The target is the short-chain dehydrogenase/reductase SDR from Arcella intermedia.

Target sequence: MGVPSVLIYNAAARRLIVQGICDVSTEEFINFWKINCLGAFFWSREVLPEMKMNQSGTIIFTGATSSLRSLAGLASFSVGKFGLRSLSQSIAREVGPSGIHVAHVIIDGKVDVPLVRKYVEKQKIPDISWMSPSDIADQYWAIHKQPKSTWTYELDLRPFDEPMTAKM

Starting minibinder: MIILDSSAGEVGDEISAVFIARAKKDEKVLSIFSEPYSSLEERKKSSKEASKNNSVIVYFSSIEEQEELAKKL

Predicted complex (target, then binder):
């Protein structure tokens, strides 16, 4: 299929219930890092040579709250997400001068999709602070269209109506 | 119990749809998912629409599959 002009790495290993650090197998730990981080390296390595020749391209890595704040019981998921964030910074600095925009987008809240709705209902989490999938998509498009003189390197998306006790 | 990241699945489908609709023929969008939560029918519809607009949505379940697909670009 040839090299794209826009690569979005939105893959993430499925986050299970919280898991004590002594209950995580070596294989599980490595698998979270592989899906959350290593995969982004694979795709970036393959698309960047042609993007550099074209002096053009957009790469967006999808982060999460766990990219910034590591919660108890989510160590493996968060190690991978912190790694993805680190990878995004390194690649952005290397290839930005070649006209390639690399950005990391932190989806820092709950998204209004059926699976999240079901989880929120089951866990009796308050029914507020929802992020619209289409509004998120508009933010990704806006990054792609940004002028080169003021590129976003990292964007943290949060719902406006978080409770006062929400962690920064 | 499965705890889903807000970045998984359905958000990525919406992001892909926006890019594909706006990019049309001038840009090719490649969007990578790990474990799709949409139905097979929904994924087929999304992939068909992406193909009409010179774009690709990749769904996978393993890192080995991911590396093999990336090398075929």
């Amino acid at each position: 299929m040839g090299v794209p002009s826009v690569l979005i790495y939105n893959a993430a290993a499925r986050r299970l219930i919280v898991q004590g650090i002594c209950d995580v197998s070596t294989e599980e730990f490595i698998n979270f890092w592989k899906i959350n981080c290593l995969g982004a390296f694979f795709w970036s390595r393959e698309v960047l040579p042609e993007m550099k020749m074209n002096q053009s391209g957009t790469i967006i890595f999808t982060g999460a709250t766990s990219s910034l704040r590591s919660l108890a019981g989510l160590a493996s998921f968060s190690v991978g997400k912190f790694g993805l964030r680190s990878l995004s910074q390194s690649i952005a600095r290397e290839v930005g001068p070649s006209g390639i925009h690399v950005a990391h987008v932190i989806i820092d809240g709950k998204v209004d999709v059926p699976l999240v709705r079901k989880y929120v209902e089951k866990q009796k989490i308050p029914d507020i602070s929802w992020m619209s999938p289409s509004d998120i998509a508009d933010q990704y498009w806006a990054i792609h269209k940004q002028p080169k003189s003021t590129w976003t390197y990292e964007l943290d998306l949060r719902p406006f109506d978080e409770p006062m006790t929400a962690k920064m | 119990m499965i705890i889903l990241d807000s970045s998984a699945g359905e958000v990525g489908d919406e992001i892909s749809a926006v890019f594909i609709a706006r990019a049309k023929k001038d840009e090719k969008v490649l969007s990578i998912f790990s474990e799709p939560y949409s139905s097979l029918e929904e994924r087929k519809k999304s992939s068909k629409e992406a193909s009409k607009n010179n774009s690709v949505i990749v769904y996978f379940s393993s890192i080995e599959e991911q590396e093999e697909l990336a090398k075929k670009l």

All structures here are computer models, and every effect on binding is predicted from them, not measured.

## Mutant 1: M1I and E10W

The starting design serves as the template until a mutant improves on it. Its terminal Met1 grazes the target's Tyr119, and Glu10, in the first helix, rests against the target's Val113 and Pro114. In the M1I/E10W variant, the binder's predicted hold on the target is about the same. Ile1 makes no lasting contact, while Trp10 keeps Val113 and exchanges Pro114 for Leu115. The large ring seems to trade contacts without adding much, and neither swap is kept.

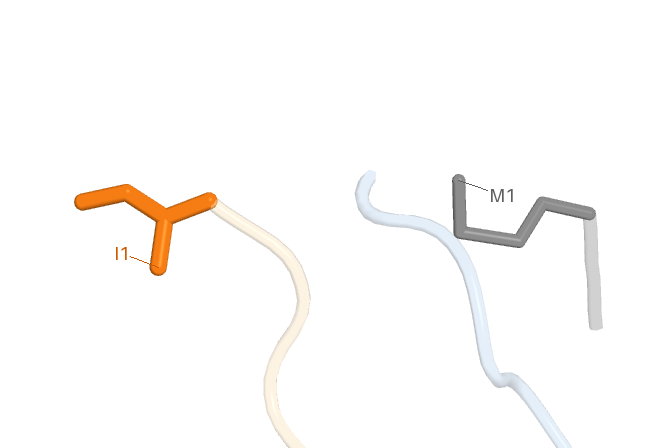
M1I, with the old binder laid onto the new pose and no target residue near enough to draw; close-ups show old side chains in gray, new ones in orange and target residues in blue. Only one of the repeated predictions is pictured each time, with dashes for its possible hydrogen bonds; a bond that most other predictions lack is treated as absent in the text.

## Mutant 2: G12Y and S31A

The binder's Gly12, in the first helix, only brushes the target's Asn10, and Ser31, in the first strand, is similarly peripheral to the target's Ile8. Together, G12Y and S31A are predicted to strengthen binding. The pose shifts, and Tyr12 lies against the target's Asn10, Thr62 and Ile107, with a backbone hydrogen bond to Asn10. Ala31 remains marginal. The ring plausibly fills space that glycine leaves empty, although its contribution is not isolated. This mutant becomes the template.

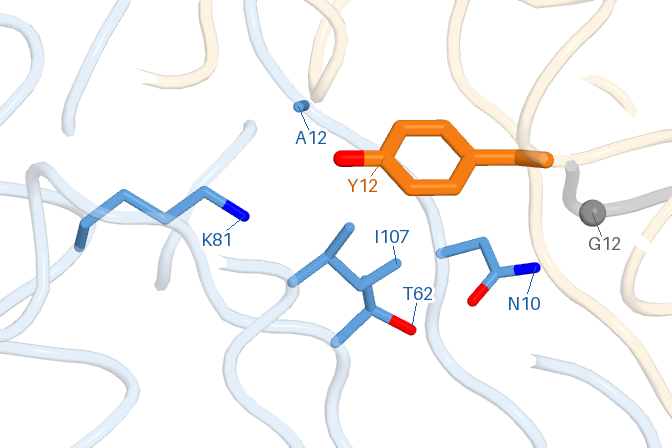
G12Y among the target's Asn10, Ala12, Thr62, Lys81 and Ile107.

## Mutant 3: F60L

Phe60, in the loop before the binder's last helix, contacts the target's Ala11 and Ile35. Following F60L, the modelled complex is less stable. Leu60 retains only a glancing contact with Ile35, and a hydrogen bond from the binder's Ser16 to the target's Asn10 disappears. Both losses may matter in this setting, without implying that the position must be aromatic. The template stands.

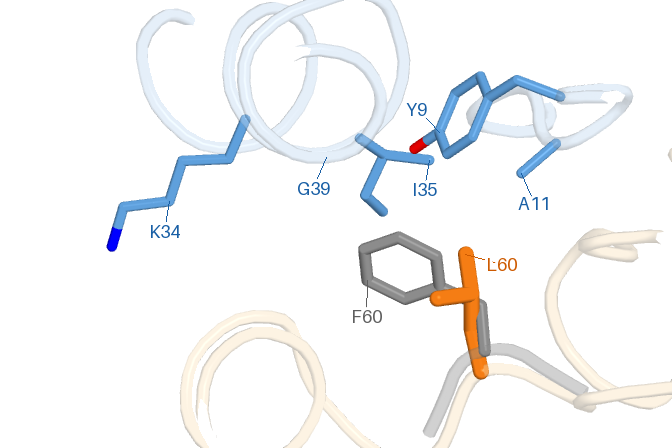
F60L beside the target's Tyr9, Ala11, Lys34, Ile35 and Gly39.

## Mutant 4: D5A

Asp5, early in the binder's first helix, has no consistent partner on the target in this pose. In silico, D5A should lower affinity. Ala5 is equally unengaged, so the local contacts do not explain the result. Aspartate often stabilizes the beginning of a helix, which offers one possible reason to prefer an acidic residue here. The swap is dropped.

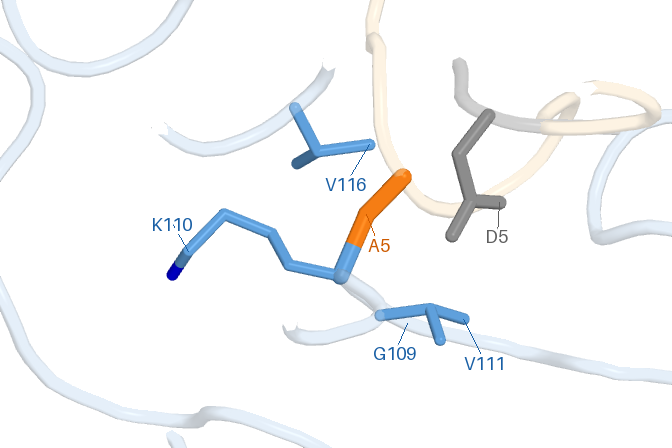
D5A near the target's Gly109, Lys110, Val111 and Val116, with the old binder laid onto the new pose.

## Mutant 5: L30D

Leu30 belongs to the binder's first strand. Its backbone hydrogen-bonds with the target's Val6 and Ile8, and it nestles against the target's Pro4, Leu7 and Trp43. The binder bearing L30D is predicted to stick less well than the template. It adopts a different pose, in which Asp30 has no stable contact. A polar side chain probably suits this hydrophobic patch poorly, and aspartate is also a weak strand former. Leucine stays.

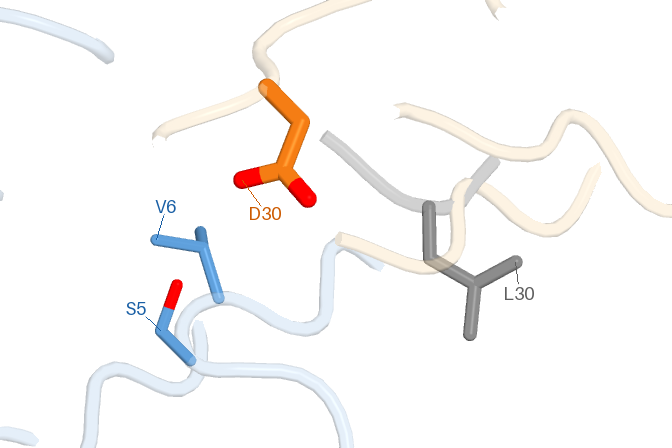
L30D near the target's Ser5 and Val6, with the old binder laid onto the new pose.

## Mutant 6: E10Y and I32E

The binder's Glu10 now only skims the target's Leu115. Ile32 continues the strand pairing, with backbone hydrogen bonds to the target's Ile8, Asn10 and Ala11 and further contacts with Tyr9 and Trp43. In the presence of E10Y and I32E, predicted binding appears greatly diminished. No reliable placement of the binder emerges, so new contacts cannot be described. A charge forced against the aromatic rings is a plausible cause, but Tyr10 cannot be excluded. Both swaps are discarded.

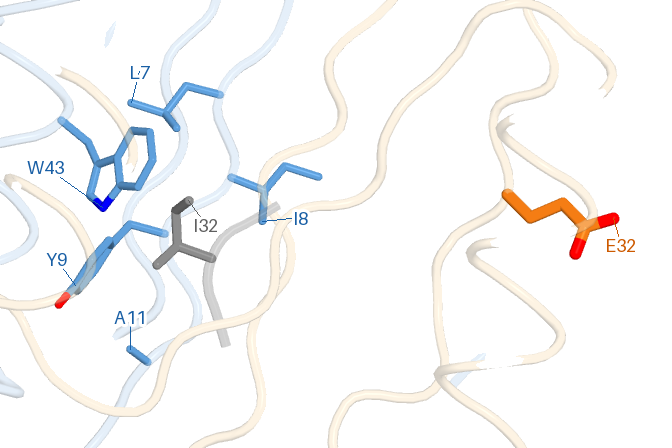
I32E laid onto the earlier design's pose, with the target's Leu7, Ile8, Tyr9, Ala11 and Trp43.

## Mutant 7: I32L and F60R

These swaps replace the binder's strand-pairing Ile32 and its Phe60, which covers the target's Ala11 and Ile35. In the I32L/F60R variant, the computed hold on the target is weaker. The pose shifts: Leu32 keeps Trp43 but loses the backbone hydrogen bonds, and Arg60 scarcely reaches Ala11. Isoleucine's branching near the backbone favors strands, so hydrophobicity alone may not suffice at position 32, though arginine could share the blame. The template is retained.

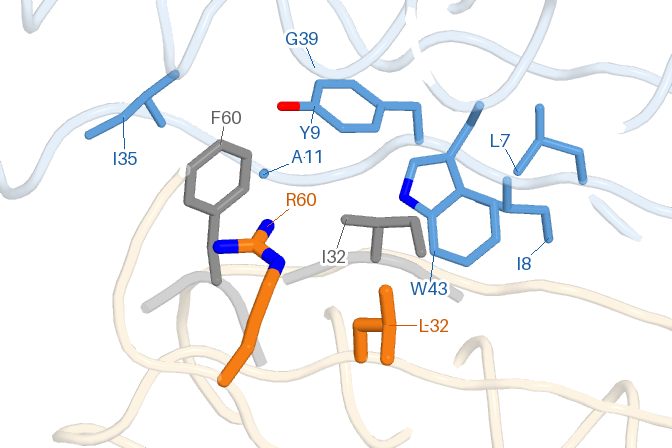
I32L and F60R with the target's Leu7, Ile8, Tyr9, Ala11, Ile35, Gly39 and Trp43.

## Mutant 8: F60M and E67L

The binder's Phe60, against the target's Ala11 and Ile35, is now replaced along with Glu67 of the last helix, which touches the target's Phe42 and forms a salt bridge with Arg45. The F60M/E67L pair weakens binding in the model. Met60 finds no persistent partner, and Leu67 preserves the Phe42 contact but cannot pair with arginine. The missing salt bridge is a reasonable, though unisolated, explanation. Neither swap is carried forward.

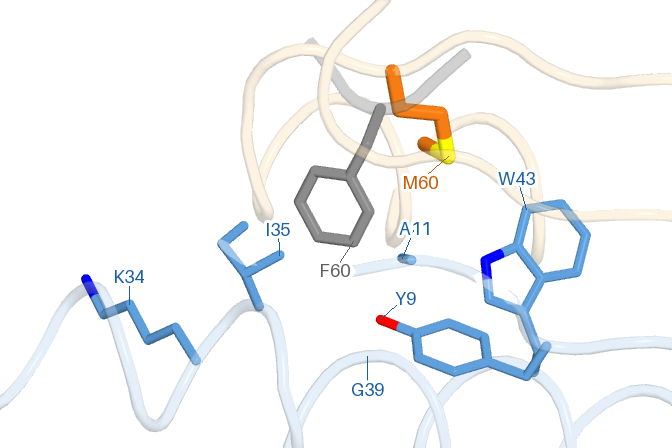
F60M near the target's Tyr9, Ala11, Lys34, Ile35, Gly39 and Trp43.

## Mutant 9: S7L

Ser7, in the binder's first helix, makes only slight contact with the target's Arg14. Following S7L, the complex is predicted to be more stable. Leu7 reaches the target's Leu16 and Tyr119, and the binder's neighboring Ile2, Ile3 and Leu4 gain contacts with Val18, Tyr119 and Lys110, respectively. The longer nonpolar side chain probably buries surface that serine cannot reach and helps seat this end of the helix. The mutant becomes the template.

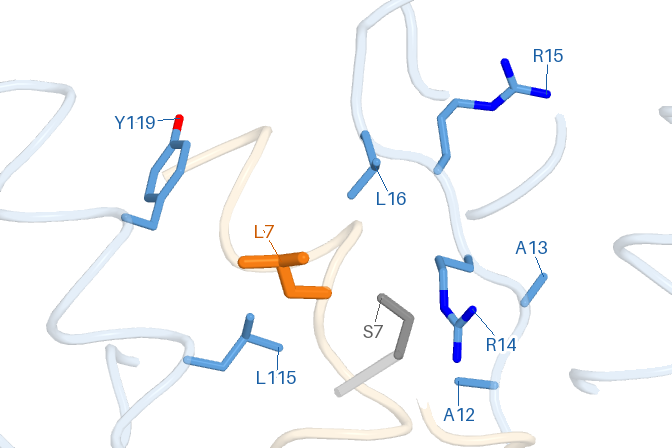
S7L among the target's Ala12, Ala13, Arg14, Arg15, Leu16, Leu115 and Tyr119.

## Mutant 10: D5E, V11A and F33H

In the current template, the binder's Asp5 hydrogen-bonds to the target's Ser66 and touches Thr65. Val11 meets the target's Val111 and Val113, while Phe33, in the first strand, lightly brushes the target's Asn10 and Ala11. In silico, D5E, V11A and F33H together should raise affinity. Glu5 keeps the Ser66 bonds, adds one to the Thr65 backbone and contacts Ala64. His33 hydrogen-bonds to Asn10, and Ala11 retains only Val111. Better matching of polar groups may explain the gain, but no single swap can be credited. All three enter the template.

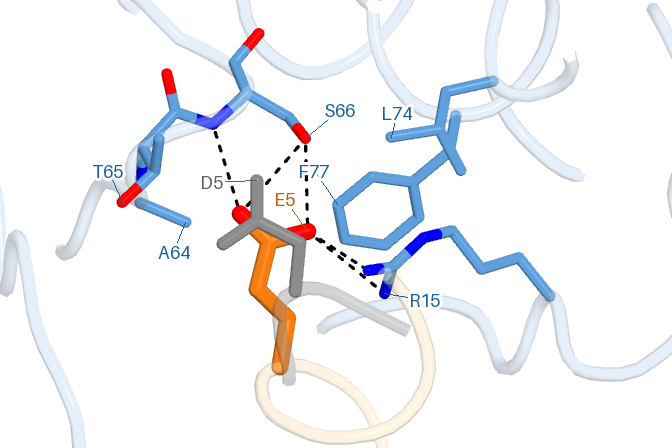
D5E with the target's Arg15, Ala64, Thr65, Ser66, Leu74 and Phe77.

## Mutant 11: A31D, Y37F and E64T

The binder's Ala31 sits at the fringe of the target's Ile8, its loop residue Tyr37 leans on Arg14, and Glu64, in the last helix, grazes Lys34. The binder bearing A31D, Y37F and E64T is expected to stick far less well than the template. The model cannot place it with confidence. The modest original contacts do little to explain so large a loss, although aspartate within the pairing strand is one suspect. None of the swaps is kept.

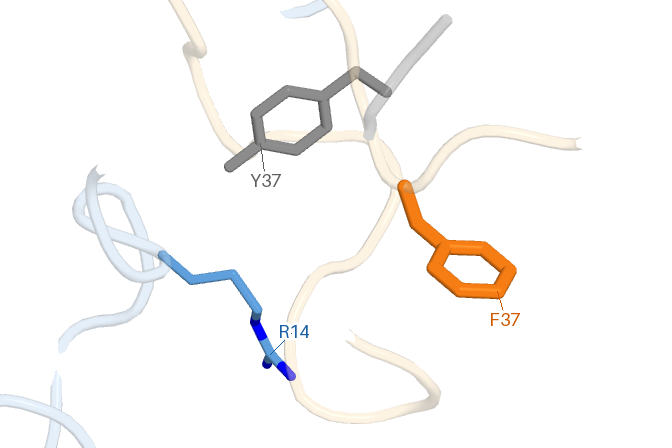
Y37F beside the target's Arg14.

## Mutant 12: A23L

Ala23, toward the end of the binder's first helix, rests on the target's Trp141. In the presence of A23L, modelled binding appears diminished. Despite its size, Leu23 hardly contacts the tryptophan, and the binder's Lys24 comes close to the target's like-charged Lys145. The site may have room only for a small side chain, so alanine remains.

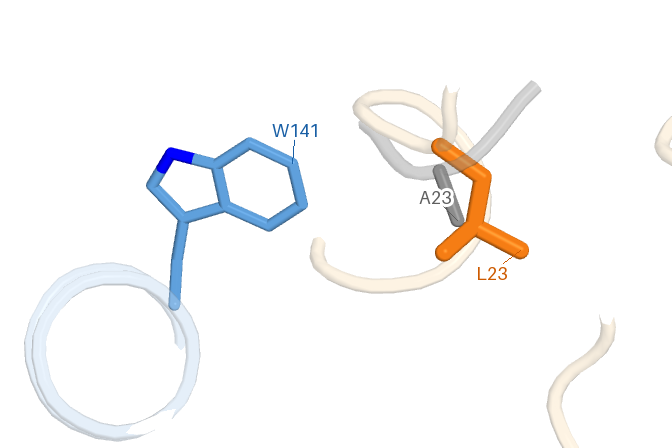
A23L beside the target's Trp141.

## Mutant 13: I3E and F60P

Ile3, in the binder's opening loop, touches the target's Leu16 and Tyr119, and Phe60 still lies against the target's Ala11 and Ile35. In the I3E/F60P variant, the predicted hold on the target is stronger. Glu3 keeps only Leu16 and Pro60 has no regular contact, while the binder's Met1 and Leu73 pick up the target's Val18 and Gly2. The contacts do not readily explain the improvement, though proline might stiffen its loop favorably. The Phe60 contacts are evidently dispensable in this combination, and both swaps join the template.

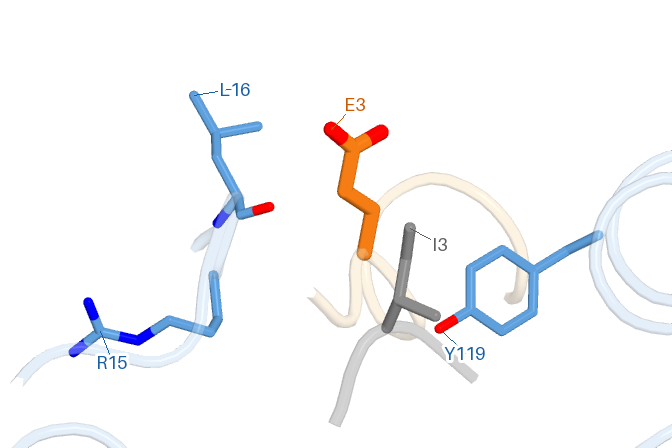
I3E near the target's Arg15, Leu16 and Tyr119.

## Mutant 14: F19S and L30Q

Phe19, in the binder's first helix, is surrounded by the target's Val6, Ile8, Tyr140, Trp141 and His144. Leu30 pairs with the target's strand and contacts Met1, Pro4, Leu7 and Trp43. Combining F19S with L30Q sharply weakens predicted binding. No dependable pose is found. Polar residues probably leave both largely hydrophobic sites unsatisfied, in line with L30D, although the share due to each swap is unknown. The template is unchanged.

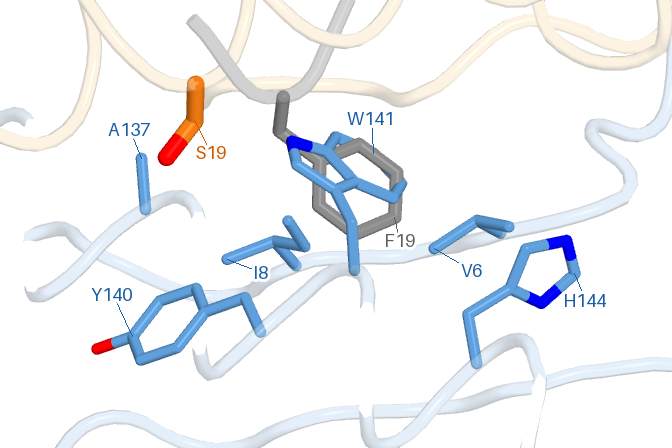
F19S with the target's Val6, Ile8, Ala137, Tyr140, Trp141 and His144.

## Mutant 15: V18T, F19Y and R22Y

Along the binder's first helix, Val18 touches the target's Ser134 and Ala137, Phe19 occupies the pocket by Tyr140, and Arg22 lies on Trp141 while forming a salt bridge with Asp138. Following V18T, F19Y and R22Y, the computed complex is less stable. Thr18 and Tyr19 keep the same neighbors, and Tyr22 retains Trp141 but replaces the salt bridge with a hydrogen bond. Either the lost charge pair or the hydroxyls introduced at nonpolar positions could be responsible. The swaps are set aside.

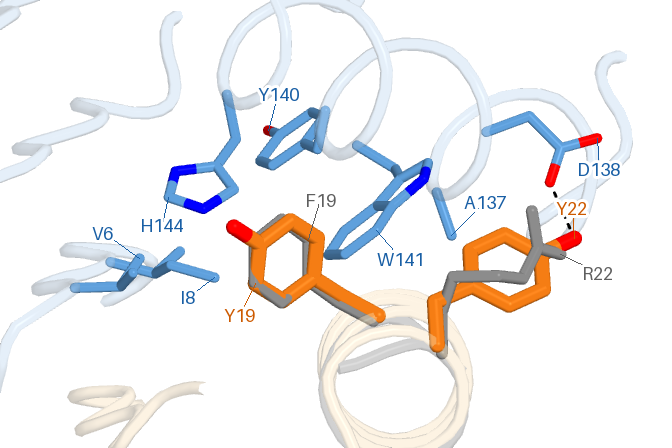
F19Y and R22Y among the target's Val6, Ile8, Ala137, Asp138, Tyr140, Trp141 and His144.

## Mutant 16: S34P

Ser34, in the loop after the binder's first strand, hydrogen-bonds to the backbone of the target's Ala12. In silico, S34P should raise affinity. Pro34 gives up that bond but fits against the target's Tyr9, Ala11 and Ile35. The binder's Tyr12 gains contacts with the target's Ala11 and Ala12, while Ile32 loses its backbone bond to Ala11. Nonpolar contact and a more rigid loop probably outweigh the lost bonds, and the swap is kept.

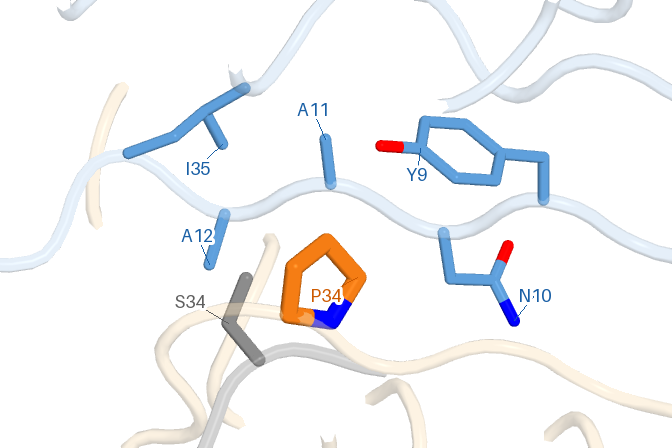
S34P against the target's Tyr9, Asn10, Ala11, Ala12 and Ile35.

## The resulting design

Mutant 16 is the best design overall, carrying I3E, D5E, S7L, V11A, G12Y, S31A, F33H, S34P and F60P. Its interface is modelled with confidence, and it is predicted to bind far better than the starting design.

Final minibinder: MIELESLAGEAYDEISAVFIARAKKDEKVLAIHPEPYSSLEERKKSSKEASKNNSVIVYPSSIEEQEELAKKL

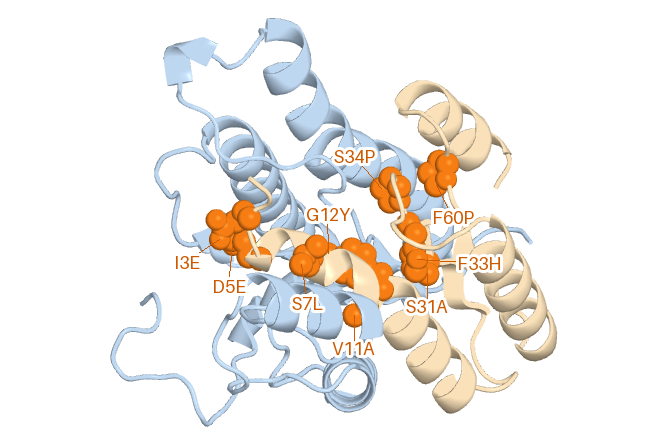
The whole final complex, with the target in pale blue, the binder in pale orange and side chains that differ from the start as orange spheres.

The predictions favor a binder that pairs a strand with the target's Val6 to Asn10 segment and covers the target's Leu7, Tyr9 and Trp43 with Leu30 and Ile32. Beside that strand, the binder's first helix does best with Phe19 in the pocket by Tyr140, a small Ala23 against Trp141, and a nonpolar Leu7 reaching Tyr119. Proline suits binder position 34, and Tyr12, introduced with S31A, occupies the space by the target's Asn10 and Thr62.

The favored polar residues have specific partners on the target: Glu5 with Thr65 and Ser66, His33 with Asn10, Arg22 with Asp138, and Glu67 with Arg45, although these side chains were mostly tested in combination. The models argue against alanine at binder position 5, extra bulk at 23 and, less directly, the loss of either of those salt bridges. Above all, they disfavor acidic or amide side chains at positions 30 to 32 of the pairing strand, a feature shared by every mutant with a large predicted loss.